Designing a minibinder against the bacterial protein RidA

Our target was the enamine deaminase RidA, from bacteria.

Target sequence: MNDSPSRRFLFPDGLAKVPGYTPVVEVRAGRTAYISGQVPTDEVGRLIGASDFEAQARQVFQNLERALRAADMDFSHVVKFGIYLTDMANLTAMRRVRDEFIGAAQPPASTLVQVAALGHPEWLFEVDAVAVAPLDAGA

Starting minibinder sequence: GNVEIIEYPDLPEDREEDIELIVIYDKKGKLLAFFDFEYPGGNLGPVSRKEALKIVEEYLENNDDVIVKITIKKR

Every structure and every outcome I describe here was computed; nothing was measured in a laboratory.

The first round made four mutations to the starting design: N2T, D36G, E38D and Y39D. The predicted outcome of N2T, D36G, E38D and Y39D together: they strongly destabilize the complex with the target, so the starting design remained the running best. In that design, binder residues D36, at the end of a strand, and E38, in the next loop, both formed salt bridges with target R95. E38 also hydrogen-bonded to T92. Y39 lay against P19, G20 and R95 and hydrogen-bonded to R98, while N2 made only slight contact with E54 and R96. For the variant, the model found no bound arrangement it could trust. Losing the charge of D36 and the aromatic ring of Y39 probably hurt, but four changes at once can't be separated.

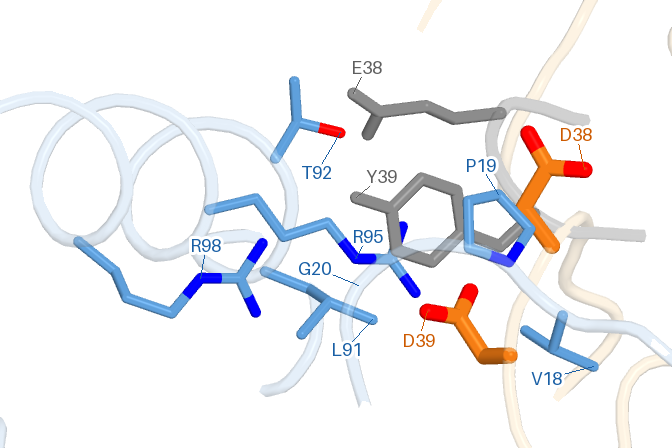
Y39D and E38D laid onto the earlier design's pose, with the old side chains in gray, the new ones in orange, and target residues including P19, T92, R95 and R98 in blue. These views use one predicted model apiece and draw its polar contacts as dashes; some don't hold up in repeat predictions, and the text doesn't count them.

The next round paired V23Y with Y39E. The complex between the target and the V23Y, Y39E variant was predicted to bind far less tightly than the running best, and neither mutation was kept. V23, on a central strand of the binder, had packed against target M88 and A89, a small greasy patch. Y39 had its contacts with P19, G20, R95 and R98. Again no reliable pose came back, so we can't see what replaced them. One plausible reason is size: tyrosine is much bulkier than valine, and it faced a patch already in close contact.

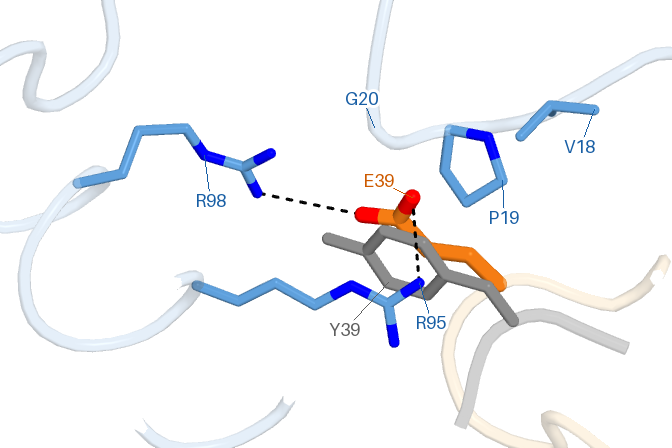
Y39E, with target residues P19, G20, R95 and R98.

Then came a single mutation, G42Y, in the loop just past Y39. In the G42Y variant, predicted recognition of the target was better, and Y42 was carried forward. Glycine had made no steady contact here. The new tyrosine packed on target V18 and Y21, presumably because its large aromatic side chain gave that loop a surface to rest against. There was a cost elsewhere: V3 lost its packing on T92, and E38 its hydrogen bond to T92. Since the mutation was made alone, the predicted gain belongs to it.

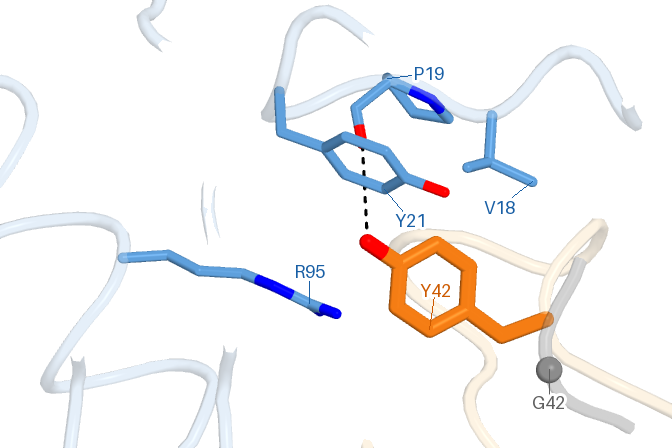
G42Y, with target residues V18, P19, Y21 and R95.

Another single mutation followed, T71S, on the binder's last strand. What was predicted to happen to binding with T71S is that it goes down, so T71 stayed. The threonine side chain had hydrogen-bonded to the backbone of target A89; the serine hydrogen-bonded to T92 instead. F34, on a different strand, also lost its packing on M88 and L91, though V3 and Y25 picked up contacts with R96 and D87. Serine lacks threonine's methyl group, and that small loss of bulk may have let the interface shift.

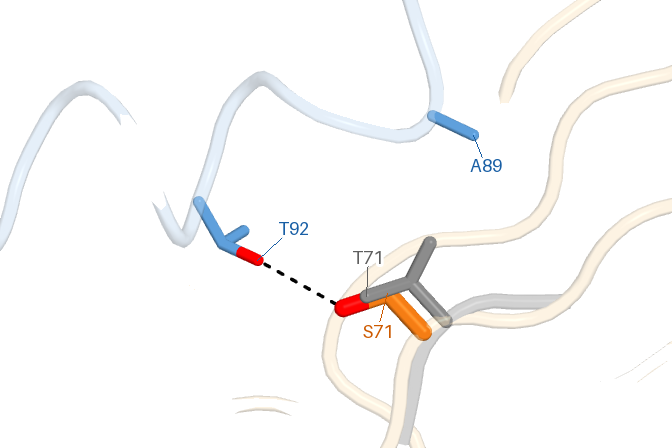
T71S, with target residues A89 and T92.

The next round combined G1Y with Y39V. The predicted outcome of G1Y and Y39V: together they destabilize the complex with the target, and the running best was unchanged. At the binder's first residue, Y1 gained a hydrogen bond from its backbone to R96, where G1 had only brushed E54. V39 still packed on P19 and R95, and added V18, but it lost G20 and the hydrogen bond to R98. Valine has no polar group to make that bond, which may explain part of the drop. The two mutations weren't tested apart.

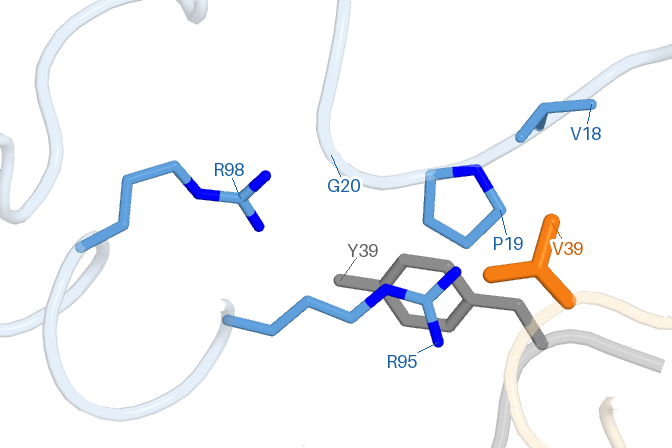
Y39V, with target residues V18, P19, G20, R95 and R98.

Next, N2S was made together with G41E. The complex between the target and the N2S, G41E variant was predicted to bind far more tightly than the running best, so both mutations went forward. N2, near the start of the chain, had used its backbone to hydrogen-bond to target E54. S2 kept that bond and added one from its side chain. In the loop beside Y42, G41 had scarcely met V18, whereas E41 packed on both V18 and P19. A side chain where there had been none likely helped at 41, but this round can't divide the credit.

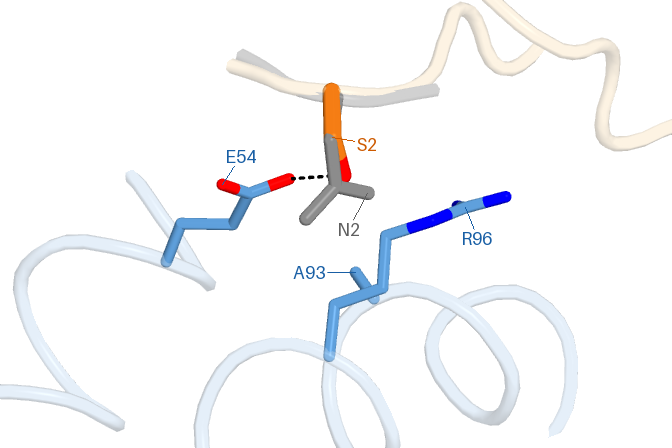
N2S, with target residues E54, A93 and R96.

The following round made four mutations across the sheet: I5V, E20I, V23I and F34R. In this variant, predicted recognition of the target was much poorer, and the running best stood. Before the change, I5 packed on A89, V23 on M88 and A89, and F34 on M88 and L91, while E20 held R96 in a salt bridge and bonded to T92. The variant gave no dependable pose. F34R put a positive charge where a greasy side chain had met greasy neighbors, and E20I removed the negative charge facing R96. Either could have contributed.

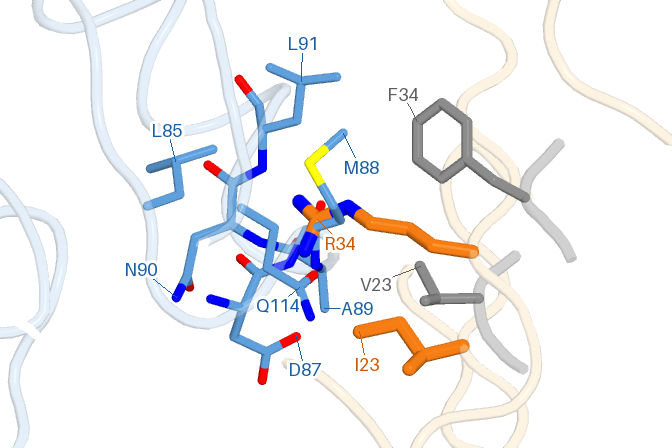
F34R and V23I laid onto the earlier design's pose, with target residues including M88, A89, L91 and Q114.

Then E4V was tried with F34I. What was predicted to happen to binding with E4V and F34I is that it goes down, so neither was kept. Residue 4, on the first strand, had no steady target contact before or after. At 34, isoleucine still packed on M88 but no longer reached L91, perhaps because it is smaller than phenylalanine. E20 also lost its hydrogen bond to T92, while S2 and V3 gained contacts with R96.

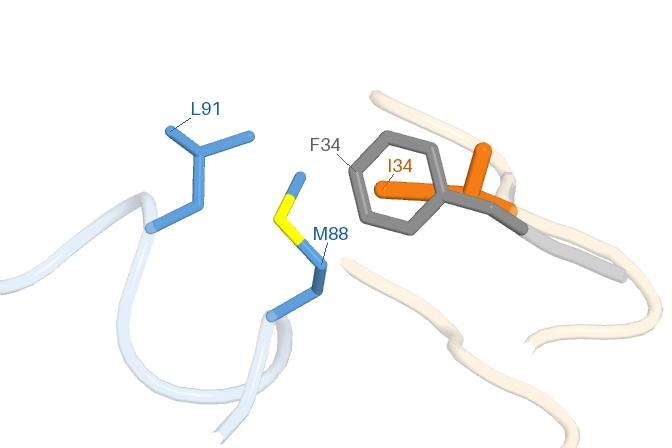
F34I, with target residues M88 and L91.

S2Y and E38W came next. The predicted outcome of S2Y and E38W: they strongly destabilize the complex with the target, and the running best held. Y2 lost both hydrogen bonds to E54 and kept only marginal contact there. W38 packed on T92, R95 and R96, which is more surface than E38 had covered, but the salt bridge with R95 was gone. That suggests added contact did not make up for the lost charge and hydrogen bonds, although the two positions changed together.

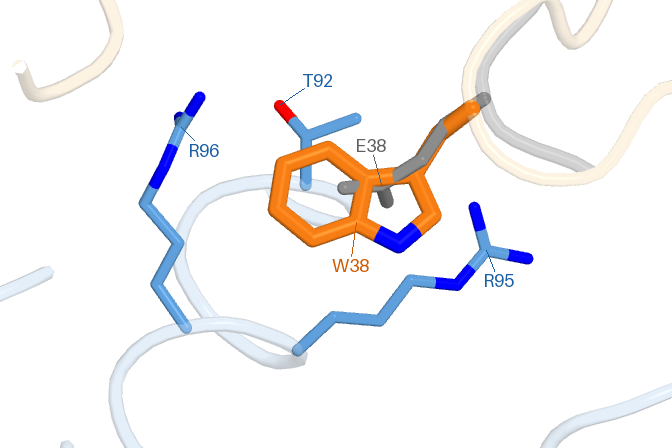
E38W, with target residues T92, R95 and R96.

The next four mutations were L21D, Y25L, E38Q and E41Q. The complex between the target and this variant was predicted to bind far less tightly than the running best, and all four were dropped. L21 had packed on A89, L91 and T92. Y25 had hydrogen-bonded to D87, Q114 and the backbone of M88. E38 had its salt bridge with R95, and E41 its packing on V18 and P19. No convincing pose emerged. A charged aspartate in a greasy contact is a likely problem, as is the loss of charge opposite R95.

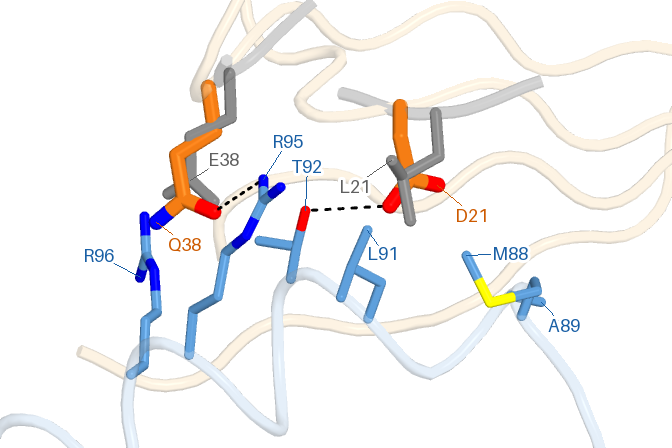
L21D and E38Q, with target residues including A89, L91, T92 and R95.

Another set of four followed: E20M, L21I, Y25N and T71M. In this variant, predicted recognition of the target was much poorer, so the running best didn't change. This time a pose was available to read. M20 still packed on T92 but lost the salt bridge with R96. I21 kept A89 only. N25 kept just the hydrogen bond to Q114, and M71 lost its bond to the backbone of A89. S2's bonds to E54 went too. The likeliest summary is a broad loss of polar contacts, with no single mutation to blame.

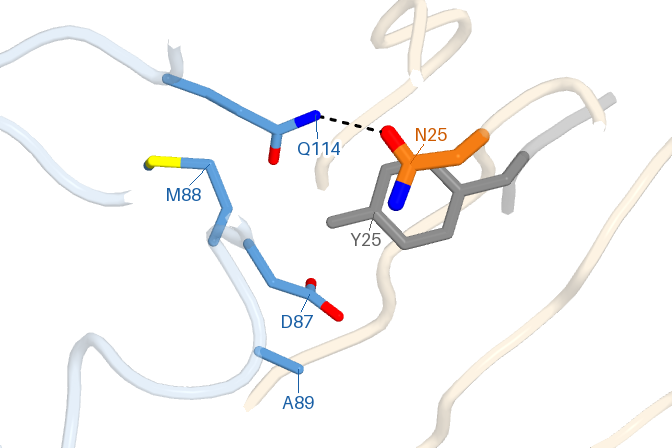
Y25N, with target residues D87, M88, A89 and Q114.

F34I then returned, this time with E7N. What was predicted to happen to binding with E7N and F34I is that it goes down, and F34 and E7 were retained. Residue 7, on the first strand, touched nothing steadily in either version. I34 again packed on M88 without L91. S2 lost its side-chain bond to E54, and E20 its bond to T92. The smaller side chain at 34 may matter, but E7N is tangled up with it.

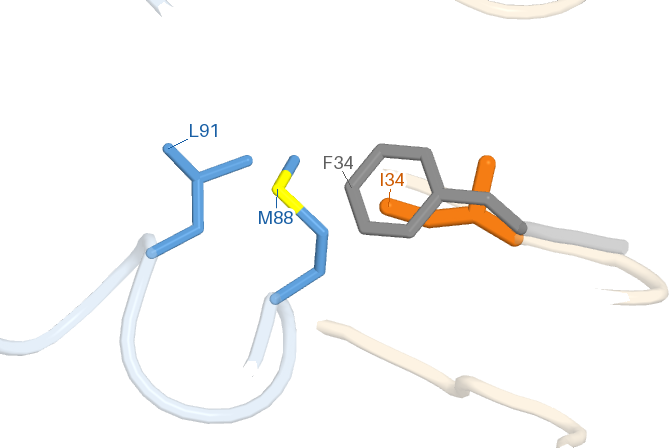
F34I in the round with E7N, with target residues M88 and L91.

The next round joined E4V, E7N, P9A and F34I. The predicted outcome of these four mutations: together they stabilize the complex with the target, and the variant became the running best. Yet I34 still met M88 and not L91, and residues 4, 7 and 9 made no steady target contact. K69 gained packing on D87, while L21 lost T92 and Y25 lost its packing on D87. The contacts don't explain the gain, and P9A was never tested alone, so it can't be singled out.

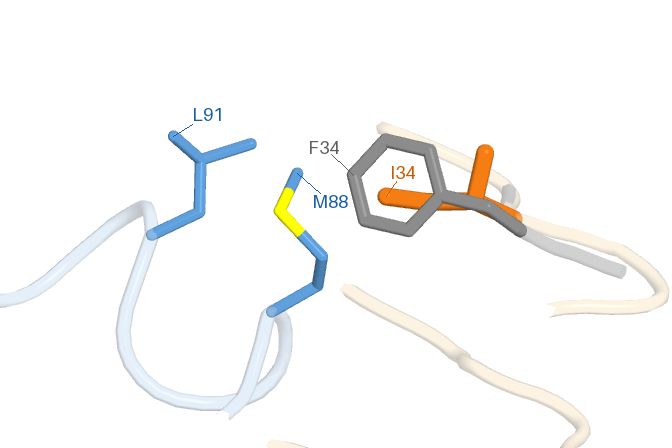
F34I in the round with E4V, E7N and P9A, with target residues M88 and L91.

Y25F was tested by itself. The complex between the target and the Y25F variant was predicted to bind less tightly than the running best, so Y25 stayed. The tyrosine had hydrogen-bonded to D87, Q114 and the backbone of M88; the phenylalanine only packed on M88. The two differ by one hydroxyl group, so its loss is the probable reason. New backbone bonds from G1 to R96 and from G29 to Q114 didn't compensate, and S2 lost its bonds to E54.

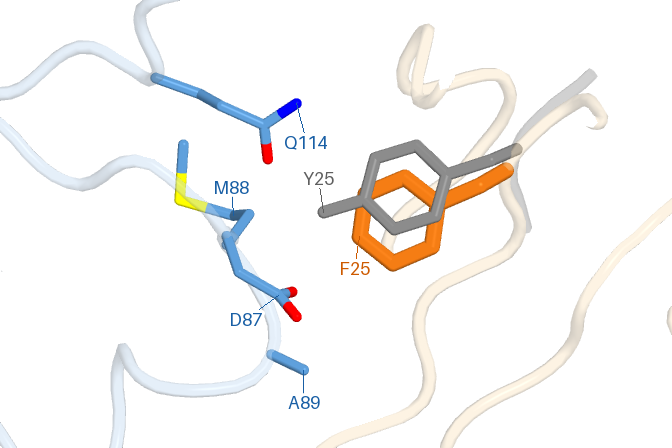
Y25F, with target residues D87, M88, A89 and Q114.

Next came E20P, I34V, E38Q and E41D. In this variant, predicted recognition of the target was much poorer, and the running best was kept. E20 and E38 had held R96 and R95 in salt bridges, I34 had packed on M88, and E41 on V18 and P19. No trustworthy pose was found. Proline in the middle of a strand commonly disrupts it, and two negative charges facing arginines were lost, so there are several candidate causes.

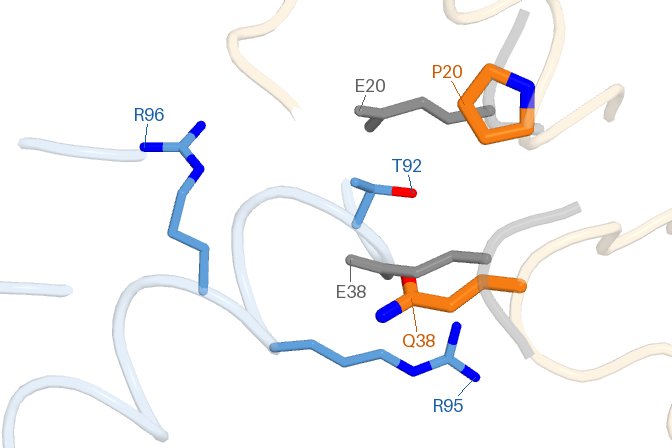
E38Q and E20P, with target residues T92, R95 and R96.

The round after that made Y25V, D36Y, Y42L and K69R. What was predicted to happen to binding with these four is that it goes sharply down, and none was adopted. Y25 lost its polar group, D36 its charge opposite R95, and Y42 the ring that had packed on V18 and Y21 and the side-chain bond to the backbone of P19. K69R kept the positive charge that had paired with D87. The pose was again unreliable, but losing the polar group at 25 and the charge at 36 are reasonable suspects.

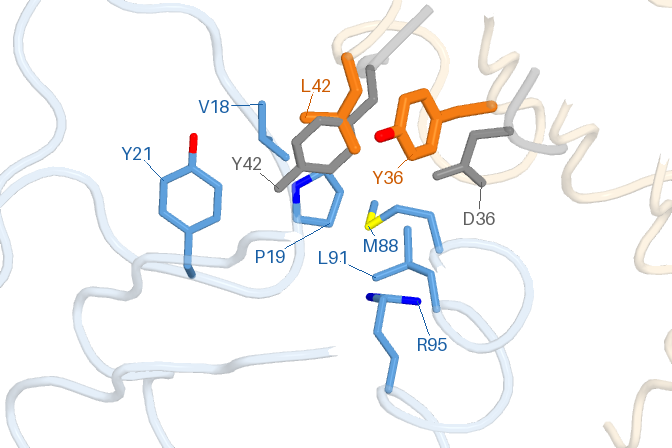
Y42L and D36Y, with target residues including V18, Y21, M88 and R95.

That leaves the variant with E4V, E7N, P9A and F34I as the overall best, built on G42Y, N2S and G41E. It was predicted to bind far more tightly than the starting design.

Final sequence: GSVVIINYADLPEDREEDIELIVIYDKKGKLLAIFDFEYPEYNLGPVSRKEALKIVEEYLENNDDVIVKITIKKR

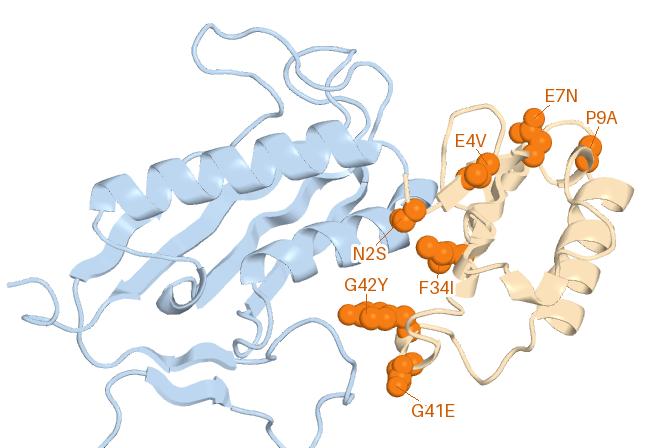
The whole final complex, with the target in pale blue, the binder in pale orange, and side chains that differ from the start as orange spheres.

So what do the predictions favor against this target? First, negative charge facing its arginines: E20 toward R96, D36 and E38 toward R95. Every replacement that removed one of those charges sat in a losing round, though always with other mutations. Second, a tyrosine at 25, where even phenylalanine did worse on its own. Third, tyrosines against the target's V18 to Y21 loop. At 42 the gain from glycine was isolated; at 39 aspartate, glutamate and valine all lost, but never alone. Glutamate at 41 and serine at 2 arrived together, so their shares are unknown.

The middle of the sheet wants modest greasy side chains, L21 and V23, against M88, A89 and L91, and a charge there looks risky. Position 34 is less settled: isoleucine appeared in two losing rounds and one winning one. Keep threonine at 71, since serine alone was worse. K69 pairs with D87, and its one replacement, arginine, was tried only in a crowded losing round. Finally, residues 4, 7 and 9 are a reminder that mutations away from the interface can accompany a predicted gain that the contacts don't explain.